# A minibinder for Hexamita inflata calmodulin

Target, calmodulin from Hexamita inflata (possibly one domain): MGCSPSKVKPVISTAEIDLTQKDIDEMFKQLDVNGDTSISAAEVHSLVTSFGVTVNLKTIQILIYCADKSGDGTIQKKEMKHLVELILNIEKMQEEFSKAVDSDNENDVKIEEFEHMKNKLGWDIEVPKKNLNRIEFQELIMKYIQD

Starting minibinder: QESYDERFQEIAKRVRERVEERLESGGGDPDFKEIIREVMSDLKKEEEPDLTWDDQFFLFFSLLIFLIRYFRKKK

Predicted structure:
Amino acid sequence: MGCSPSKVKPVISTAEIDLTQKDIDEMFKQLDVNGDTSISAAEVHSLVTSFGVTVNLKTIQILIYCADKSGDGTIQKKEMKHLVELILNIEKMQEEFSKAVDSDNENDVKIEEFEHMKNKLGWDIEVPKKNLNRIEFQELIMKYIQD
Amino acid sequence: QESYDERFQEIAKRVRERVEERLESGGGDPDFKEIIREVMSDLKKEEEPDLTWDDQFFLFFSLLIFLIRYFRKKK
Repeated sequence: MGCSPSKVKPVISTAEIDLTQKDIDEMFKQLDVNGDTSISAAEVHSLVTSFGVTVNLKTIQILIYCADKSGDGTIQKKEMKHLVELILNIEKMQEEFSKAVDSDNENDVKIEEFEHMKNKLGWDIEVPKKNLNRIEFQELIMKYIQD
Repeated sequence: QESYDERFQEIAKRVRERVEERLESGGGDPDFKEIIREVMSDLKKEEEPDLTWDDQFFLFFSLLIFLIRYFRKKK
């Protein structure tokens, strides 16, 4: 039904970055533009787009879906911590993977590098059959989390 | 020649430095949203416009987290 957090081992908690519950509540307030105590993927997309951020609505929908414990398609205040942790862990995984990529030639992720990271992090993802550019890698991670 | 990841880390560092300079200049009571909007706008004008959505999203949330923590500690 919902996303399985057991496929992605948490690397960062909000406590490790000195992010208190008050900070998370303030983030919720900033994202809840309409003030209706719920956050939809469309609201997040509209907000970040208003800041000039280019973002794929589908990716935001997947994040909301994975964090939405209530199953109503939105994030309530009590679910905000889970969404923040999901975002932080996805960003950390991408950052760690990018540090391991051979950046001298291209920004592609090589099959060998992906396999090494997969084994290191304990991910249960099928190793891709080709090198991945950054966009393809991001899509693979989001697909894995969706399943 | 720098890799994409090295360029991204450099850009993120400069973005944080610009925000800190804006906050220290004491130009009134700063609005989180205005600060973030200015920084992201400058980024698109001066830096590579082909930053991935993930990099842009990461920068946005990093700035939001930094500003929220900054104003919590300042008060």

All structures and changes in binding below were predicted, not measured.

## Helix 3 and the hydrophobic patch

Under F to E at position 57, predicted affinity dropped sharply. The binder's F57, in helix 3, had rested against the target's V55 and L63, and the mutant could not be placed reliably. Burying a charge among those greasy side chains was probably too costly.

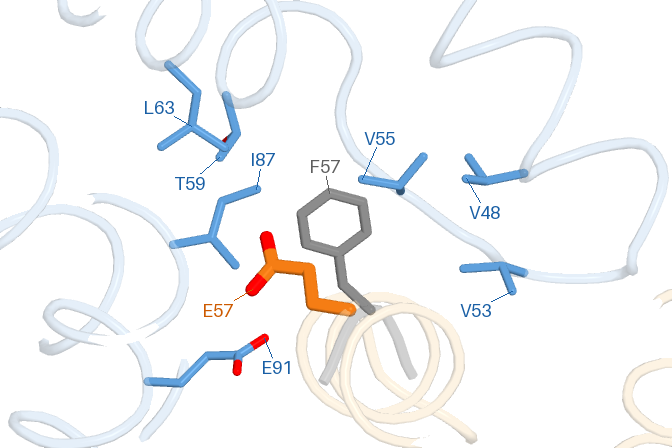
F to E at position 57 on the earlier pose, near target V55 and L63 (old side chain gray, new orange, target residues blue). Dashes in these pictures mark polar contacts in a single prediction; the text counts only contacts that most of the models share.

With T to E at position 52, F to N at position 58 and F to V at position 60, modelled binding weakened greatly, leaving no dependable pose. The binder's loop residue T52 had only grazed the target, but F58 had lain against target E91, and F60 against target V48, F51 and V53. Losing both rings plausibly hurt, though no swap could be singled out.

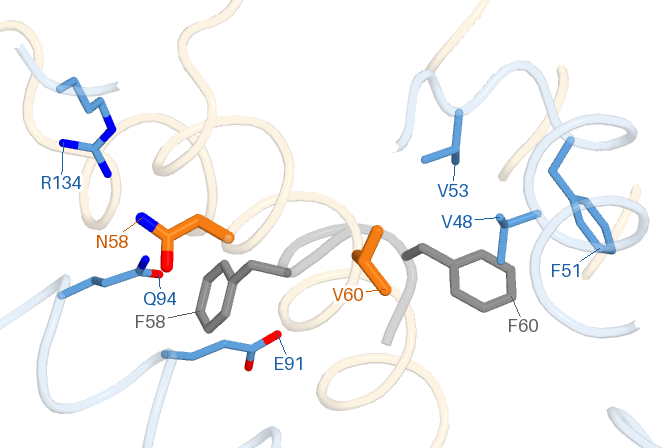
F to V at position 60 and F to N at position 58 on the earlier pose, with target V48, F51, V53 and E91.

When F to L at position 57 was applied, contact with the target was predicted to strengthen. The binder resettled, with L57 trading the target's V55 and L63 for V48, V53, I60 and I87, and binder F58 reaching target L88. Leucine apparently fitted this hydrophobic patch better than the ring. This mutant became the current lead.

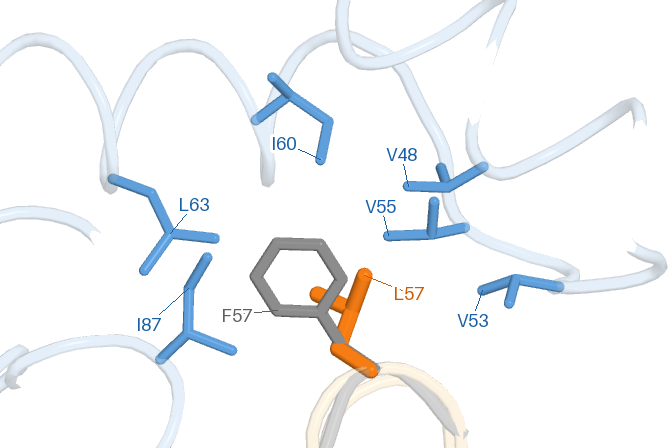
F to L at position 57, with the old binder laid onto the new pose, among target V48, V53, I60 and I87.

## Helix 1 and the middle of helix 3

Under R to A at position 16, computed affinity fell steeply. In helix 1, the binder's R16 had just brushed target V11 and E16, while alanine made no lasting contact and the pose moved. So faint a contact did not explain the loss.

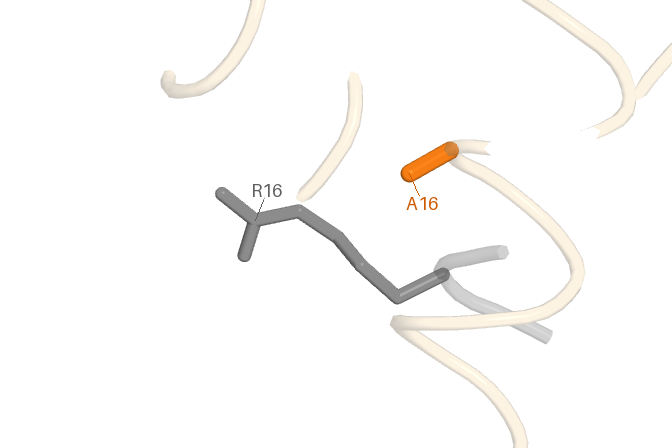
R to A at position 16, with the old binder laid onto the new pose and no target residue close enough to draw.

With D to A at position 5 and F to R at position 71, predicted binding improved. Neither binder position had been touching the target consistently, and the new residues only skimmed its V8 and Q30, respectively. Elsewhere, binder K33 and D55 gained salt bridges to target D32 and K9, so the benefit may have been indirect. Both swaps entered the current lead.

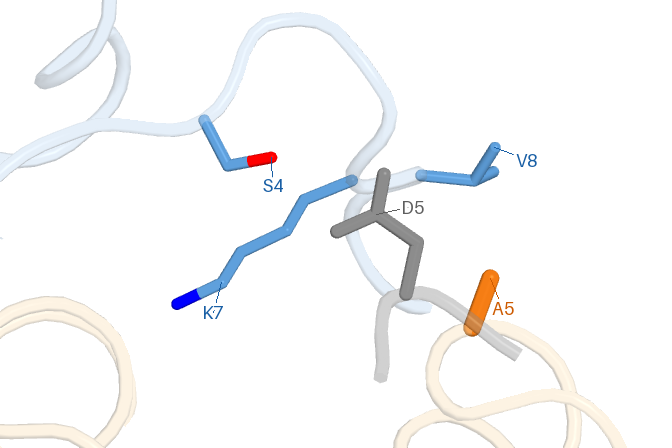
D to A at position 5, beside target S4, K7 and V8.

When F to V at position 61 was applied, modelled binding stayed about level. The binder's ring had met target V48, V84 and I87, whereas valine met I87 and L88. A smaller hydrophobic residue seemed sufficient, but the current lead was unchanged.

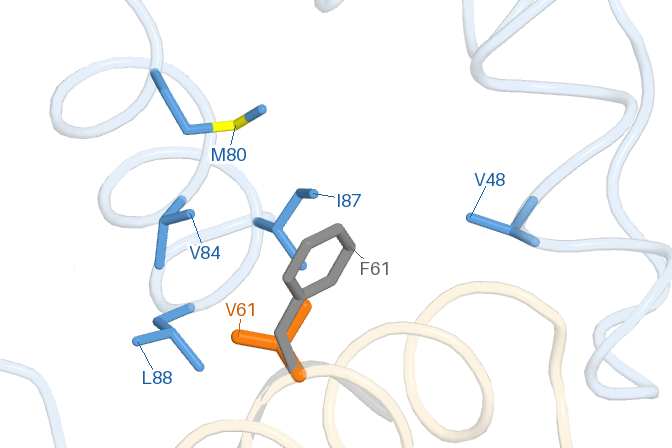
F to V at position 61, with target V48, V84, I87 and L88.

Under Q to A at position 56, L to D at position 57 and F to G at position 58, predicted affinity collapsed, and no convincing complex formed. Binder Q56 had hydrogen-bonded to the backbone of target T54, L57 had sat on target V48 and V53, and F58 on target K9, I12 and L88. Together, the swaps stripped these side chains and put a charge on a nonpolar surface.

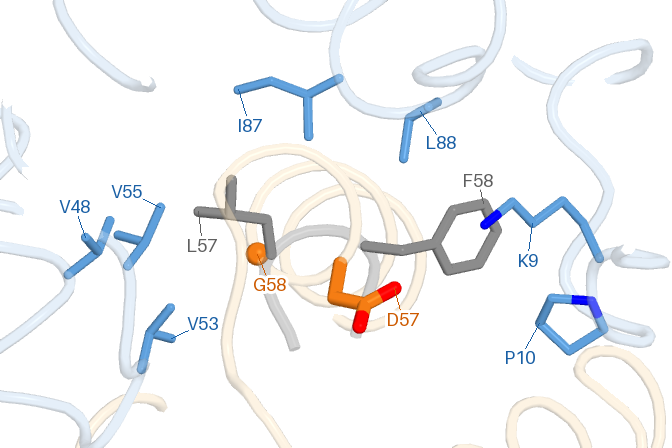
L to D at position 57 and F to G at position 58 on the earlier pose, near target K9, V48, V53 and L88.

With L to I at position 57, computed binding became much weaker. The binder moved, and I57 lay against target V55, L63 and I90 instead of V48 and V53. Isoleucine is as greasy as leucine but branches nearer the backbone, which suggested that shape mattered as well as hydrophobicity.

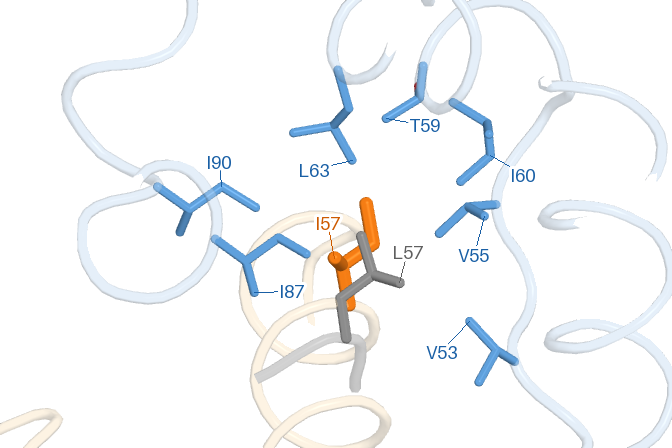
L to I at position 57, with target V53, V55, L63 and I90.

## Helix 2 and the ends of helix 3

When R to M at position 37, D to W at position 54 and F to L at position 61 were applied, binding was predicted to weaken. In helix 2, binder M37 kept target F51 but lost arginine's hydrogen bond to the S50 backbone. Binder W54 gave up salt bridges to target K7 and K9 for broader packing, including L63 and I87, while L61 retained only I87. In the shifted pose, the new packing apparently did not repay the losses.

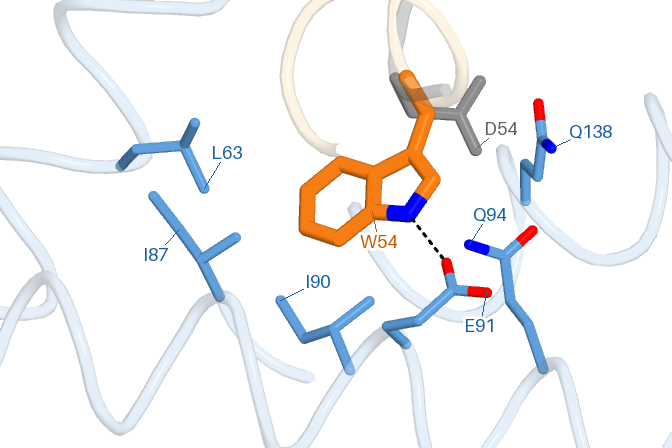
D to W at position 54, with the old binder laid onto the new pose, near target L63, I87, I90 and E91.

Under I to S at position 65, I to Y at position 68 and R to L at position 69, expected affinity plunged, with no reliable placement. The binder's isoleucines had covered target M27 and its neighbours, while R69 had bonded to the target's D18 backbone and paired with D23. Lost nonpolar cover and lost charge pairing could both have contributed.

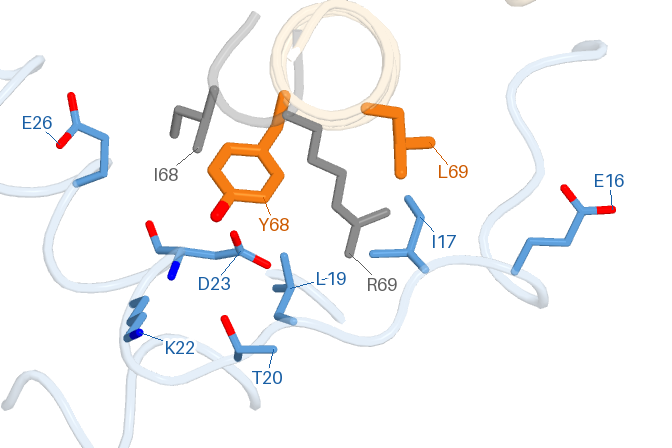
I to Y at position 68 and R to L at position 69 on the earlier pose, near target I17, L19, D23 and E26.

With F to Y at position 58 and I to L at position 65, predicted binding held steady. Binder Y58 kept target K9 and L88 and exchanged I12 for P10, while L65 kept target L19 and M27 and added D23. These conservative swaps largely preserved the packing and were not carried forward.

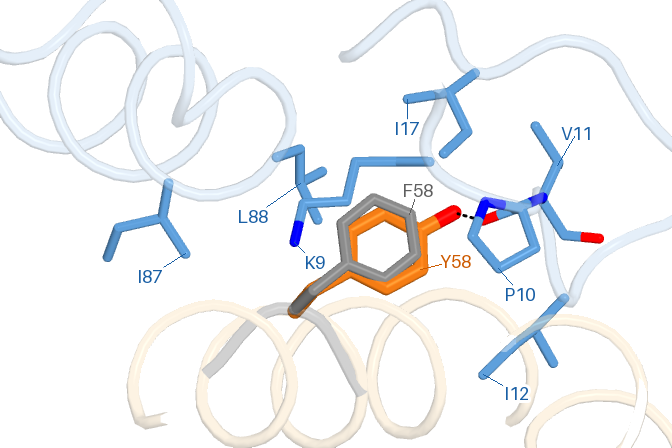
F to Y at position 58, with target K9, P10, I12 and L88.

When K to H at position 33 and W to M at position 53 were applied, modelled binding weakened severely. Binder H33 hydrogen-bonded to target Q30 but lacked lysine's salt bridge to D32. Binder W53 had spanned target V55, T59, I90 and M93, whereas methionine reached only T54 and V55 in an altered pose. Either loss might have been responsible.

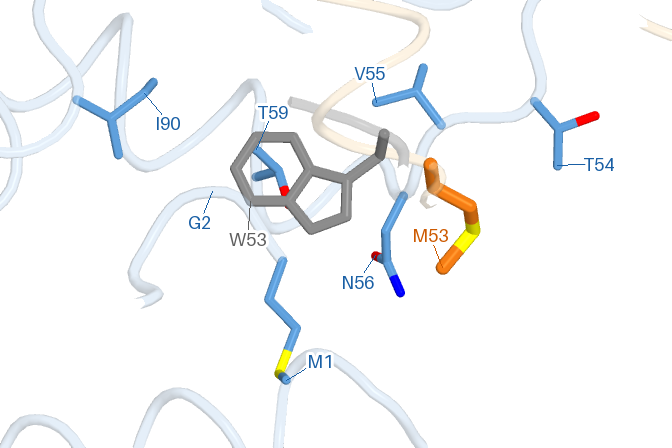
W to M at position 53, with target T54, V55, T59 and I90.

Under Q to L at position 56, predicted affinity fell drastically, and the binder found no trustworthy position. Its glutamine had lain along target V53 and T54, hydrogen-bonding to the T54 backbone. Leucine's side chain cannot make that bond, which probably helped anchor the helix.

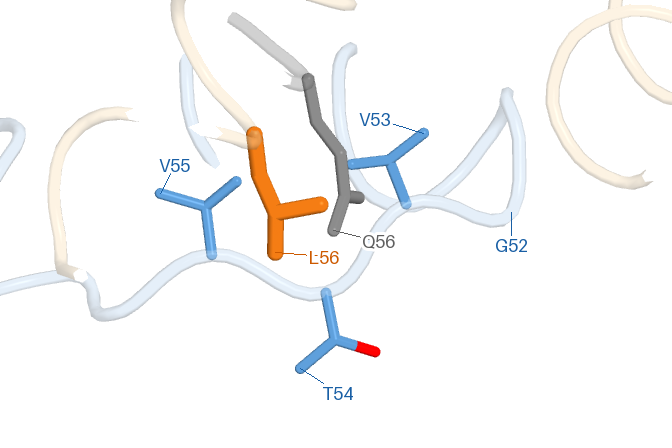
Q to L at position 56, beside target G52, V53, T54 and V55.

With R to E at position 37, computed binding was far poorer. The binder's arginine had bonded to the backbone of target S50 and leaned on F51, while glutamate stayed clear of the target. Shorter and negatively charged, it presumably could neither reach as far nor donate the hydrogen bond.

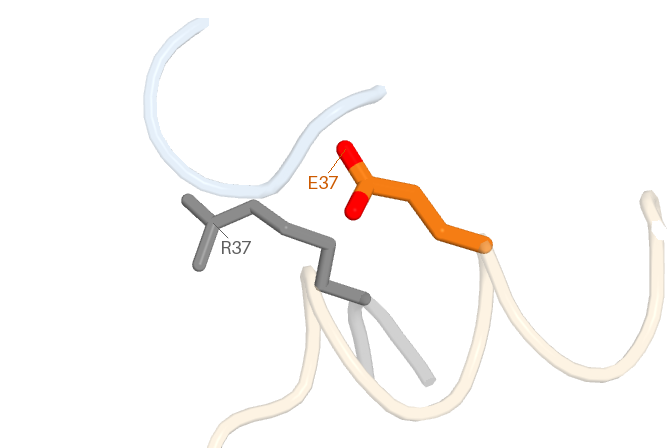
R to E at position 37, with the old binder laid onto the new pose and no target residue near enough to draw.

When R to Q at position 16, R to H at position 37 and R to W at position 69 were applied, predicted binding deteriorated badly. Binder Q16 lost a marginal contact, and H37 only grazed target S50 and F51. Binder W69 lay on target I17, D18 and L19 without arginine's hydrogen bond or salt bridge. The pose shifted, perhaps because polar anchors had gone from two helices.

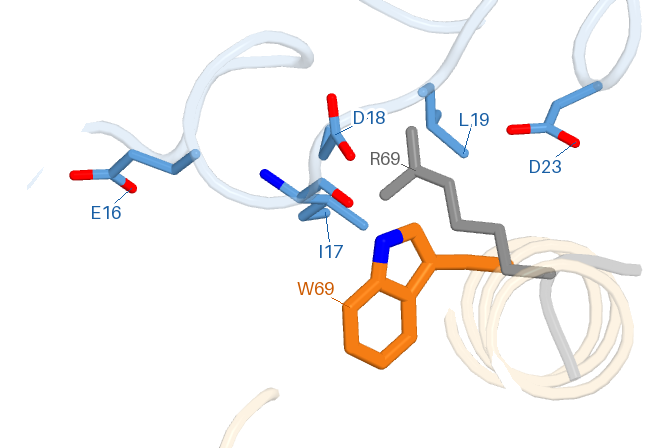
R to W at position 69, with target I17, D18, L19 and D23.

## The rim and the core

Under Y to D at position 4, modelled affinity hardly changed. The binder's tyrosine had touched target K7, and aspartate made no persistent contact, so this helix 1 interaction seemed dispensable. The current lead stayed as it was.

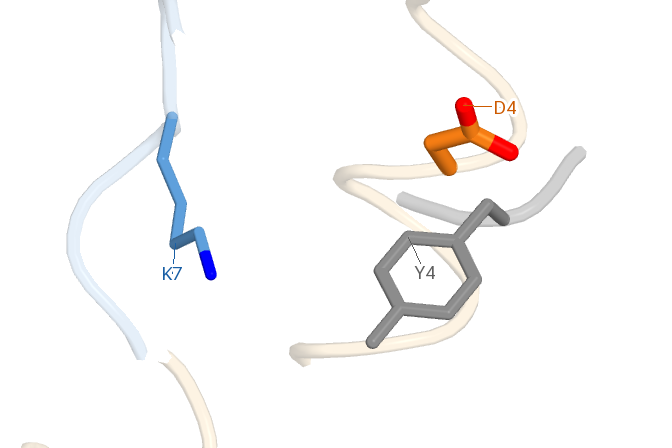
Y to D at position 4, beside target K7.

With W to Y at position 53, predicted binding weakened dramatically. Like methionine before it, the binder's tyrosine reached only target T54 and V55 in a shifted pose, giving up T59, I90 and M93. Tryptophan's larger ring system was probably needed to span them.

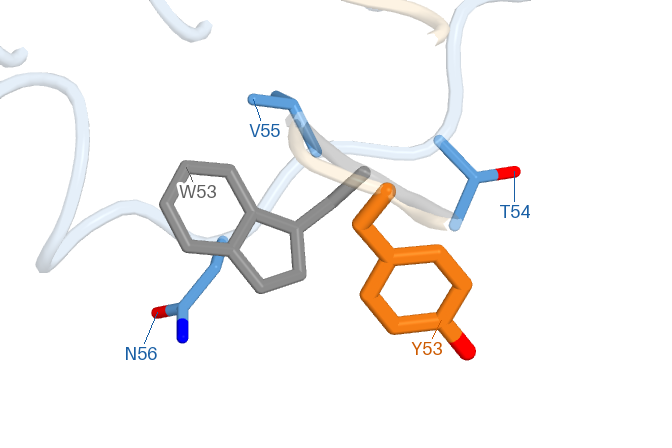
W to Y at position 53, with the old binder laid onto the new pose, near target T54, V55 and N56.

When M to F at position 40, F to Y at position 58 and F to V at position 61 were applied, binding was predicted to strengthen. Binder M40 had only brushed target F51 and V53, whereas F40 settled onto G52 and V53. Binder Y58 added a hydrogen bond to the target's K9 backbone, and V61 again met target I87 and L88. Those two swaps had appeared in neutral mutants, which hinted at F40, but it was never tested alone. All three joined the current lead.

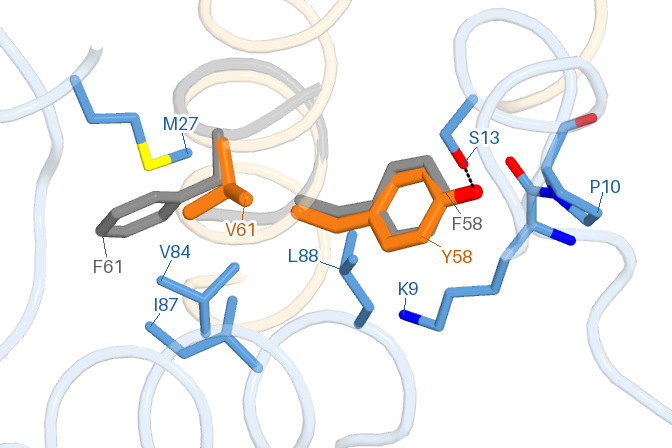
F to Y at position 58 and F to V at position 61, with target K9, P10, I87 and L88.

Under I to V at position 36 and Y to S at position 70, computed affinity dropped heavily. Binder V36 still touched target F51, as isoleucine had, and position 70 made no stable contact before or after. The pose moved and binder L57 lost target V48, but the swapped residues' own contacts did not show why.

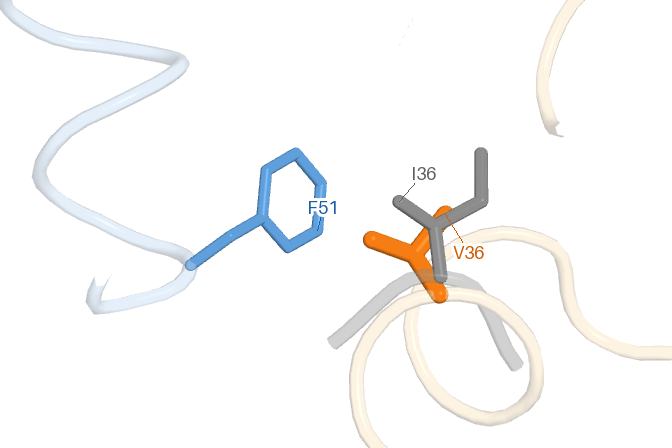
I to V at position 36, beside target F51.

## The whole interface

The best design carried A5, F40, L57, Y58, V61 and R71, and was predicted to bind far better than the starting minibinder.

Final sequence: QESYAERFQEIAKRVRERVEERLESGGGDPDFKEIIREVFSDLKKEEEPDLTWDDQLYLFVSLLIFLIRYRRKKK

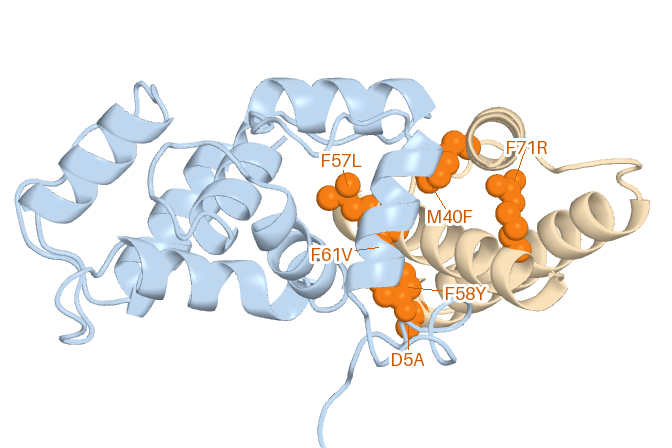
The final complex, with the target pale blue, the binder pale orange and side chains changed from the start as orange spheres.

The predictions favored a closely fitted hydrophobic face on binder helix 3. They preferred tryptophan at position 53, across target V55, T59, I90 and M93, and leucine at position 57, against target V48, V53 and V55. Position 58 accepted phenylalanine or tyrosine, and position 61 phenylalanine or valine. Binder F40, F60, L64, I65 and I68 extended the packing, though none was tested alone.

Around that face, the predictions favored binder Q56 and R37 as hydrogen-bond partners for the target's backbone at T54 and S50. The best design also paired binder K33 with target D32, binder D55 with target K9, and binder R69 and R72 with target D23. The swaps to avoid were an acid or isoleucine at position 57, a smaller side chain at 53, leucine at 56, glutamate at 37 and, despite its scant contact, alanine at 16.